The target is a cupin from Actinomycetes, possibly one domain of a larger protein. The binder is a nanobody, numbered sequentially along its chain.

Target sequence: MKYVQSGGTTAAGPSDWFTGAVYIDGVQSPGEDSTLSCAHVRFTPGARTFWHTHPQGQTLYVTDGIGWVGTRTSTTQEIRPGDVVFIEPGEEHWHGATPERFMSHVALNEADDEGRVVTWLDPVTDDEYSA

Starting nanobody: QVQLVESGGGLVQTGDSLRLSCAASGRTGAIQLMGWFRQAPGKERELVAAILASGTTTYYADFAKGRFTISRDNAKNMLYLRMSSLKPEDTAVYYCAADTFFLLDDGNMDADYWGQGTQVTVSS

A model of the two together, with the target as the first chain:
């Protein structure tokens, strides 16, 4: 058993991968004993990820606020606390907060054989965000 | 696991330039942030420069600004530090470091993997 006390340092989401202010607490990094990647992600109003993919897919569990999720083939979907989003392997998508509210979620991913959990693409434009 | 191996250190004179290299191998897809640290005798290890997996530089220490350039070649899994206008106070062991997260806190990097270091000695 390994115990990690809360109150560790929060990372700011790099502007390479996020629009607006996003704050991320690492929960688990993938390693030799587990492929699981887990983070608690907090989006300020209007903040969101860039478009991205996950080689092994992604599960989002919304913990607070009101958010949006989008794919290349669907309209923007609203997400609320307790909602679960399943992203397919290789599916281009984004997620973030609405313009008016914070949103937070847990993100769960699996690393592939090379250790990769994510591939980042282009920013989500204001027009795509509002679509 | 990720393994990091530095090279390119040596003895140089004040004003010279030197390029350090770091070869990364293993599960390199897990790397989100890389950096160079240095440790002079009797001093704490300090971050010199850091760069995201995307190739965007995120940090230079004040002593490195204008003299040092961090870069990476993702196709070759290589990290570089070009050092110019070297001074005796740059004498240190230089370490390559990698992180599977991207935590950079007030000029400090929490690295998961470290190289064994390469000595740089700058004579007067």
């Amino acid at each position: 058993m390994k115990y990690v006390q809360s109150g560790g340092t929060t990372a700011a989401g790099p502007s390479d991968w996020f629009t607006g202010a996003v704050y991320i607490d690492g929960v688990q990094s993938p390693g030799e004993d587990s492929t699981l990647s887990c983070a608690h992600v907090r989006f300020t109003p209007g903040a969101r990820t860039f478009w991205h993919t996950h080689p092994q897919g992604q599960t989002l569990y919304v913990t607070d606020g009101i958010g949006w999720v989008g794919t290349r083939t669907s309209t923007t979907q609203e997400i609320r606390p307790g909602d679960v989003v399943f992203i397919e392997p290789g599916e281009e998508h984004w997620h973030g907060a609405t313009p008016e509210r914070f949103m937070s979620h847990v993100a769960l991913n699996e690393a592939d054989d090379e250790g990769r959990v994510v591939t980042w693409l282009d920013p989500v434009t204001d027009d795509e965000y509002s679509a | 696991q990720v393994q990091l191996v530095e090279s390119g250190g040596g003895l140089v004179q004040t004003g010279d330039s030197l390029r350090l290299s770091c070869a990364a191998s293993g599960r390199t897809g897990a790397i989100q942030l890389m950096g160079w640290f240095r440790q002079a005798p009797g001093k704490e290890r300090e971050l010199v420069a850091a760069i995201l997996a995307s190739g965007t530089t995120t940090y230079y220490a004040d002593f490195a600004k204008g003299r040092f350039t961090i870069s990476r070649d993702n196709a070759k899994n290589m990290l570089y530090l070009r050092m110019s206008s070297l001074k005796p106070e740059d004498t240190a062991v230089y370490y390559c470091a990698a992180d599977t997260f991207f935590l950079l806190d007030d000029g400090n990097m929490d690295a998961d993997y470290w190289g064994q270091g390469t000595q740089v000695t700058v004579s007067s």

The site combines target loops around Thr9 to Trp17, Ser29 to Glu32 and Ala111 to Val118 with strand residues including Ile24, Gly26 and Trp120. Initially, the nanobody's CDR1 hydrogen-bonds to the backbone of Asp112, Glu114 and Gly115, CDR2 meets Pro14 and Asp16, and CDR3 covers a largely nonpolar patch around Ala11 and Ile24. All structures and binding outcomes here are computational estimates, and none has been measured.

The first mutant has methionine in place of Ser54, in CDR2, and is predicted to strengthen binding. Serine hydrogen-bonds to the target's Asp16. Methionine gives up that bond, lies against Trp17 and Trp120, and bonds to Trp17 through its backbone. Meanwhile, the binder's Leu52 reaches Trp17, and Thr56 and Thr57 gain hydrogen bonds to Asp16. A flexible, nonpolar side chain probably suits the indole rings, while its neighbours satisfy the carboxylate. This mutant becomes the running best.

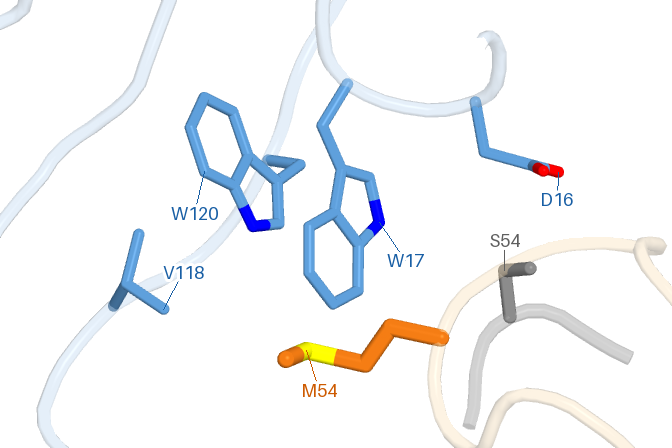
Methionine in place of Ser54, with the old side chain gray, the new one orange, and target residues Asp16, Trp17, Val118 and Trp120 blue. Throughout, dashed lines are the polar contacts of just the one model drawn; the description keeps to bonds found in a majority of the models.

The next mutant carries glycine in place of Thr28, proline in place of Leu52 and leucine in place of Asp105. The predicted effect is strongly negative. In the running best, Thr28 grazes the target's Glu114, Leu52 rests on Pro14, Asp16 and Trp17, and Asp105 touches Thr9. The mutant cannot be placed reliably on the target, and with all three CDRs altered, no single mutation can be blamed.

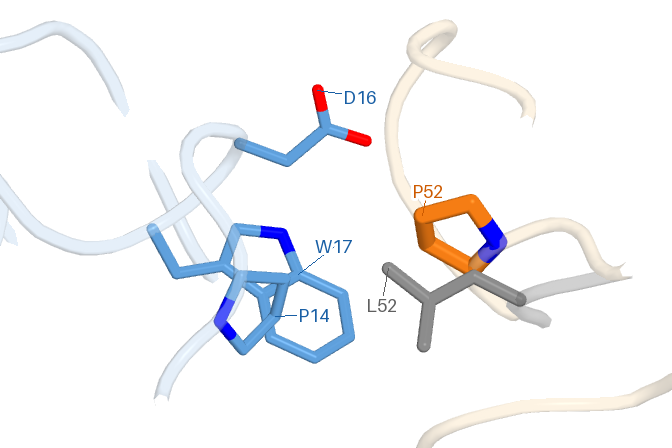
Proline in place of Leu52, with target residues Pro14, Asp16 and Trp17.

Phenylalanine in place of Leu52, together with valine in place of Thr56, is predicted to diminish binding sharply. No dependable binding arrangement emerges. Valine resembles threonine in shape but lacks the hydroxyl that bonds to the target's Asp16, and a rigid phenyl ring may crowd leucine's space beside Pro14 and Trp17. Either could contribute.

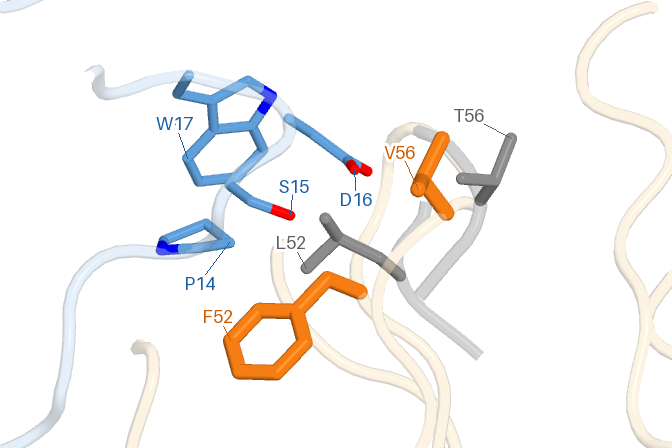
Phenylalanine in place of Leu52 and valine in place of Thr56, with target residues Pro14, Ser15, Asp16 and Trp17.

With only leucine in place of Asp105, in CDR3, the predicted effect is negative. Both side chains touch the target's Thr9. Elsewhere, the binder's Arg27 gains a hydrogen bond to the backbone of Asp113, while Met54 loses its packing against Trp17. A polar residue may suit the neighbourhood of threonine's hydroxyl better, though the local contacts do not explain the decline.

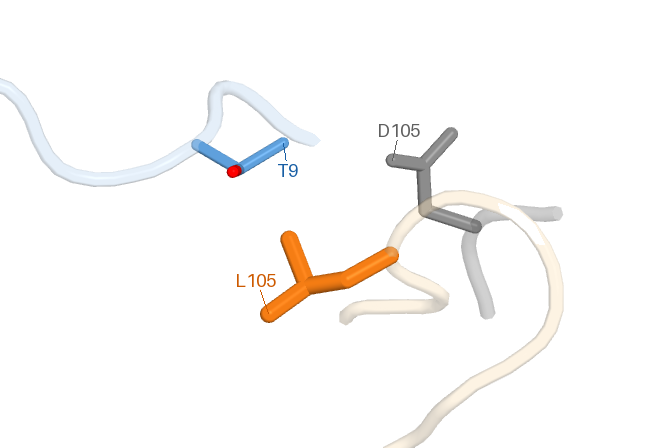
Leucine in place of Asp105, with target residue Thr9.

A CDR1 mutant pairs tryptophan in place of Arg27 with proline in place of Gly29, and is predicted to weaken binding greatly. Its position on the target is uncertain. Before the change, Arg27 bonds to the backbone of the target's Asp112, and Gly29 makes a backbone-to-backbone hydrogen bond with Glu114. Proline lacks an amide hydrogen and restricts the chain, so it could disrupt that pairing, but the tryptophan may also be responsible.

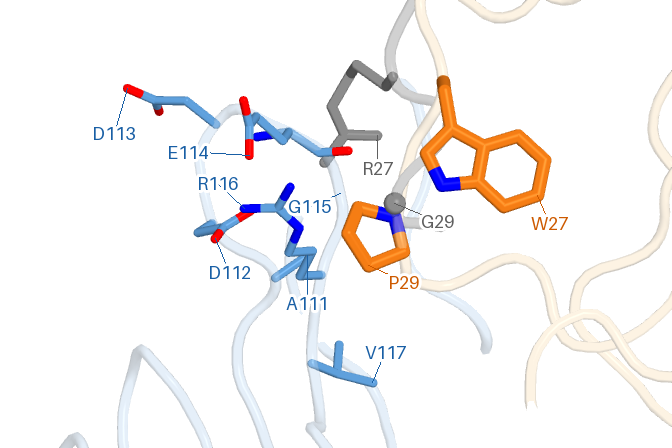
Tryptophan in place of Arg27 and proline in place of Gly29, laid onto the earlier design's pose, with target residues Ala111 to Val117.

Methionine in place of Phe102, in CDR3, is predicted to diminish binding. The phenyl ring spans the target's Ala11, Pro14, Trp17 and Ile24, whereas methionine retains only Trp17 and Ile24. The binder's Met54 also slips off Trp17. Being nonpolar is apparently not enough here, since a narrow chain covers less of the patch than a flat ring.

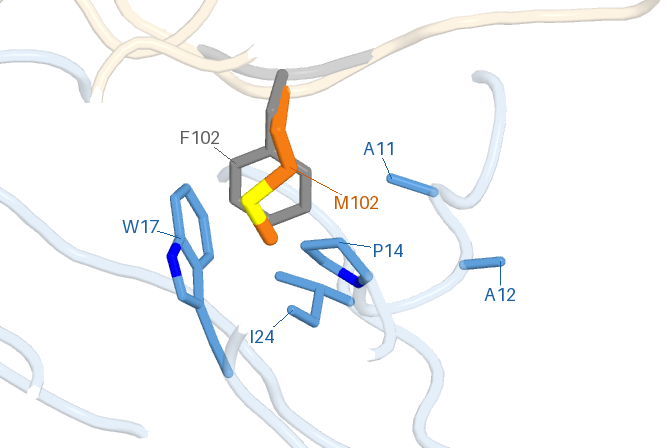
Methionine in place of Phe102, with target residues Ala11, Ala12, Pro14, Trp17 and Ile24.

For leucine in place of Phe101, the predicted effect is strongly negative. Phenylalanine lies across the target's Ala11, Ile24 and Gly26, while the mutant has no trustworthy placement. Glycine leaves the strand's backbone exposed, and an aromatic face probably covers such a flat surface better than branched leucine can.

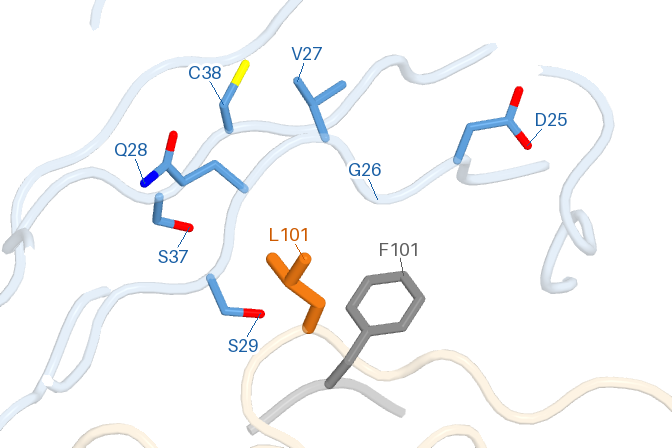
Leucine in place of Phe101, with target residues including Asp25, Gly26, Val27 and Ser29.

Serine in place of Phe102 is predicted to weaken binding severely, and the model cannot settle on a complex. Small, polar serine has little to offer the target's Ala11, Pro14, Trp17 and Ile24. The steeper drop than with methionine suggests that nonpolar coverage matters at this position.

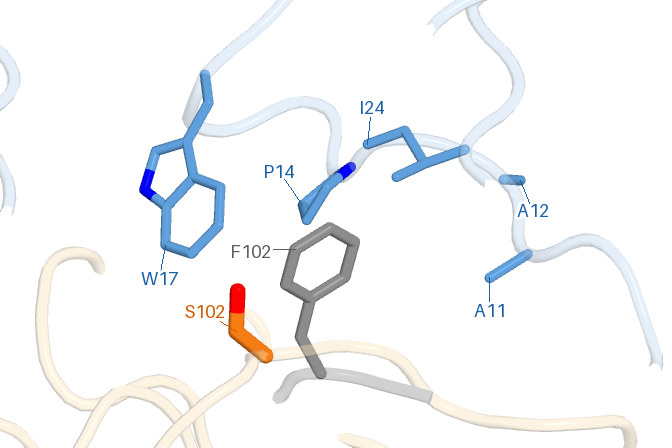
Serine in place of Phe102, with target residues Ala11, Ala12, Pro14, Trp17 and Ile24.

Another mutant combines tyrosine in place of Phe101 with aspartate in place of Phe102. The predicted effect is strongly negative, with no reliable docking. Tyrosine keeps a ring available for the target's Ile24 and Gly26, but aspartate brings a charge to the nonpolar patch by Trp17. Given the serine result, aspartate is the likelier cause, and tyrosine cannot be judged separately.

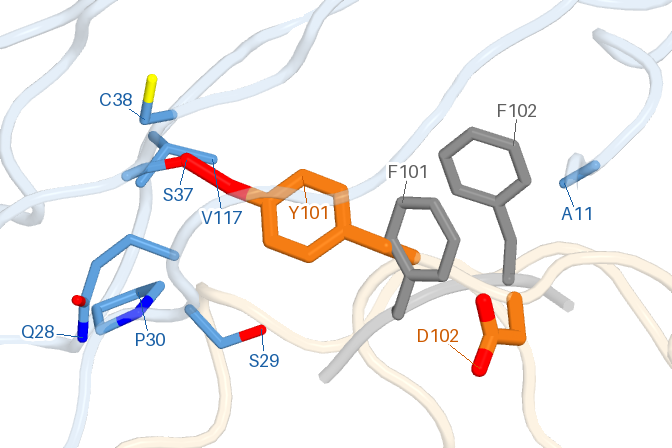
Tyrosine in place of Phe101 and aspartate in place of Phe102, with target residues including Ala11, Gln28, Ser29 and Pro30.

Tyrosine in place of Arg27, along with tryptophan in place of Phe101, is predicted to boost binding. Tyrosine trades arginine's backbone bond to the target's Asp112 for packing against Pro30, Gly31 and Asp113 to Gly115. Tryptophan leaves Ala11 and extends along Ile24, Asp25 and Gly26. The binder's Thr100 gains a backbone hydrogen bond to the target's Ser29, while Asp105 stops packing against Thr9 but has a hydrogen bond to it. Both rings plausibly suit these glycine-containing surfaces, although their contributions cannot be separated. Both mutations enter the running best.

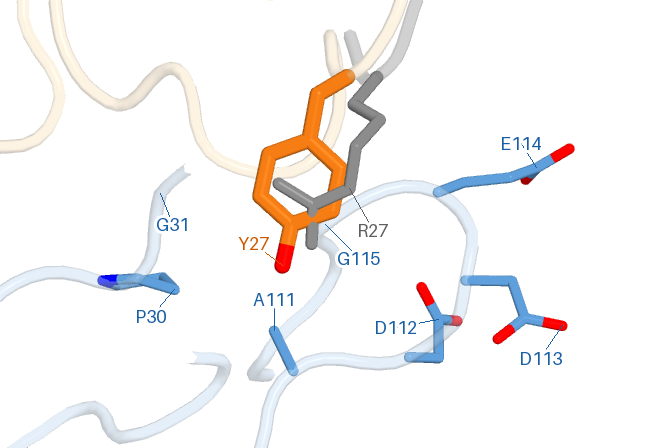
Tyrosine in place of Arg27, with target residues Pro30, Gly31 and Ala111 to Gly115.

A mutant with glycine in place of Leu52, leucine in place of Phe102 and serine in place of Asp105 is predicted to diminish binding greatly. Its fit to the target is unresolved. The original Leu52 and Phe102 both touch the target's Pro14 and Trp17, so shrinking them together probably leaves that surface poorly covered. Shortening Asp105 may also cost the bond to Thr9.

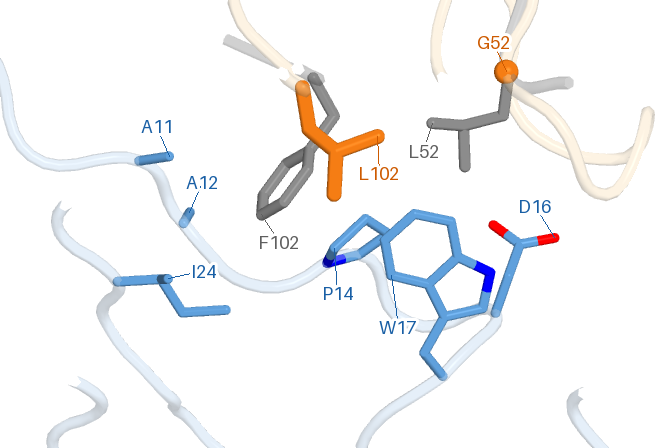
Leucine in place of Phe102 and glycine in place of Leu52, laid onto the earlier design's pose, with target residues Ala11, Ala12, Pro14, Asp16, Trp17 and Ile24.

Next come arginine in place of Tyr27, leucine in place of Ala30 and isoleucine in place of Leu104. The predicted effect is positive. The restored arginine exchanges tyrosine's packing for hydrogen bonds to the backbone of the target's Asp112 and Asp113. Leu30 keeps alanine's packing and backbone bond with Gly115 and also reaches the target's Pro30, which tyrosine had covered. Neither residue at binder position 104 holds a lasting contact. Leucine may supply the nonpolar cover while arginine serves the acidic loop, but no mutation is isolated. This mutant, which retains Met54 and Trp101, becomes the running best.

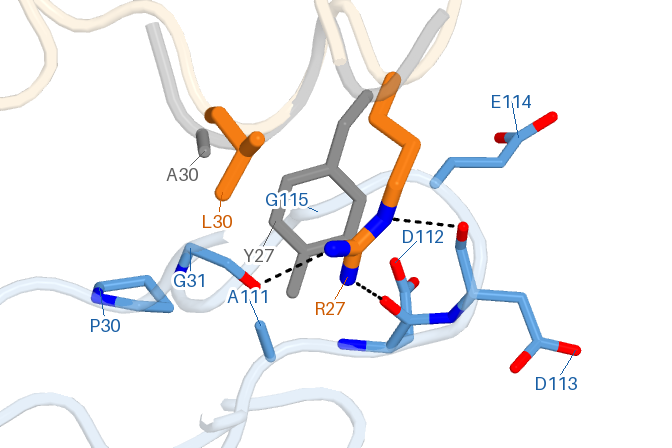
Arginine in place of Tyr27 and leucine in place of Ala30, with target residues Pro30, Gly31 and Ala111 to Gly115.

On its own, proline in place of Leu52 is predicted to weaken binding drastically. No credible complex forms in the model. Proline probably cannot match leucine's reach to the target's Pro14, Asp16 and Trp17, and may distort CDR2. It could therefore account for much of the loss in the earlier mutant that contained it.

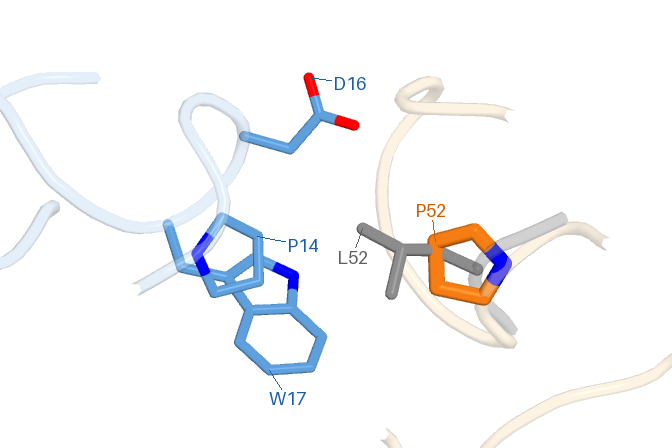
Proline in place of Leu52, with target residues Pro14, Asp16 and Trp17.

With lysine in place of Thr28, tryptophan in place of Gln32 and phenylalanine in place of Met54, the predicted effect is strongly negative. The binder's orientation becomes uncertain. Thr28 and Gln32 only brush the target's Glu114 and Trp17, respectively, while Met54 nestles against Trp17, Val118 and Trp120. Two bulky rings near Trp17 may overcrowd the site, though lysine's part is unknown.

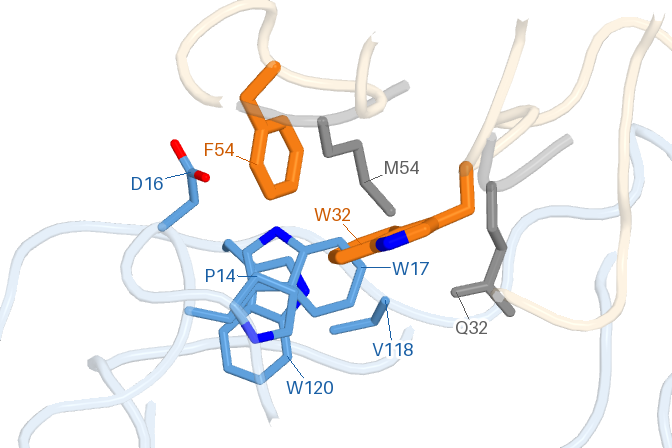
Phenylalanine in place of Met54 and tryptophan in place of Gln32, laid onto the earlier design's pose, with target residues Pro14, Asp16, Trp17, Val118 and Trp120.

Arginine in place of Thr56 leaves predicted binding essentially unchanged. The backbone hydrogen bond to the target's Asp16 survives, the side-chain bond disappears, and no salt bridge replaces it despite the opposite charges. Threonine's hydroxyl thus seems dispensable here, which points toward Phe52 in the earlier valine mutant. The running best keeps threonine.

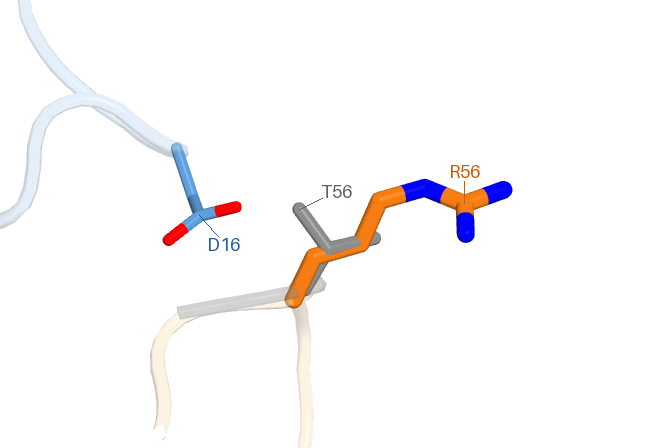
Arginine in place of Thr56, with target residue Asp16.

A mutant bearing valine in place of Leu52, serine in place of Leu103 and asparagine in place of Asp105 is predicted to diminish binding markedly. Valine keeps the target's Pro14 and Trp17 but loses Asp16. Leu103 rests against Thr9 and Ala11, whereas serine only skims Ala11. Asparagine loses aspartate's hydrogen bond and is left grazing Thr9. The losses probably add up, loosening CDR2 and CDR3 together.

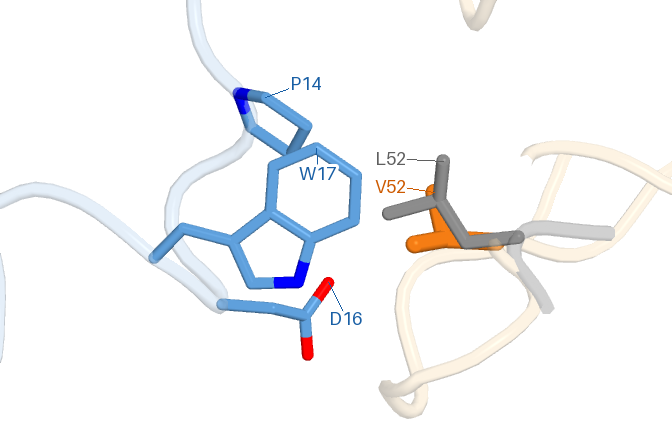
Valine in place of Leu52, with target residues Pro14, Asp16 and Trp17.

The best design overall has leucine in place of Ala30, methionine in place of Ser54, tryptophan in place of Phe101 and isoleucine in place of Leu104. It is predicted to bind much more strongly than the starting nanobody, with a confidently modelled interface.

Final nanobody: QVQLVESGGGLVQTGDSLRLSCAASGRTGLIQLMGWFRQAPGKERELVAAILAMGTTTYYADFAKGRFTISRDNAKNMLYLRMSSLKPEDTAVYYCAADTWFLIDDGNMDADYWGQGTQVTVSS

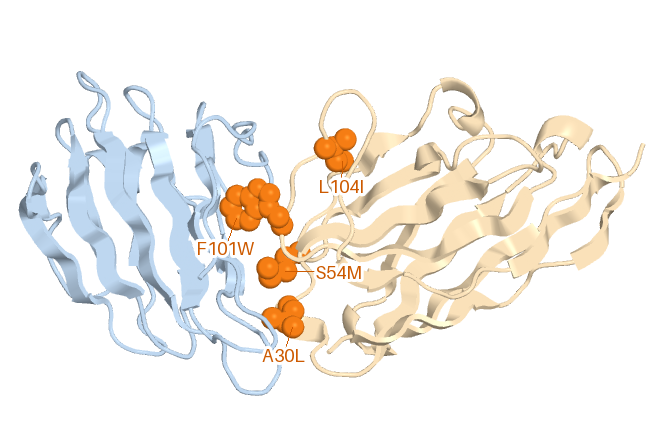
The whole final complex, with the target pale blue, the binder pale orange, and side chains that differ from the start as orange spheres.

For this target, the predictions favor close nonpolar coverage, led by aromatic rings in CDR3. That means phenylalanine at binder position 102 over the target's Ala11, Pro14, Trp17 and Ile24, and tryptophan or phenylalanine at 101 over Ile24 and Gly26. In CDR2, they favor leucine at 52 against Pro14 and Trp17, and methionine at 54 against Trp17, Val118 and Trp120.

Around this core, the favored design uses binder residues 56 and 57 to hydrogen-bond to the target's Asp16, with some side-chain freedom at 56, and Leu103 and Asp105 to meet Thr9. In CDR1, Arg27, Gly29 and Leu30 bond to the backbone of the target's acidic loop, and the leucine also covers the target's Pro30, although this arrangement is supported only as a combination.

The predictions disfavor proline at binder position 52, leucine at 101 or 105, and smaller or polar replacements at 102. Other changes at 52, proline at 29 and extra bulk near the target's Trp17 also warrant caution, though those appear only alongside other mutations.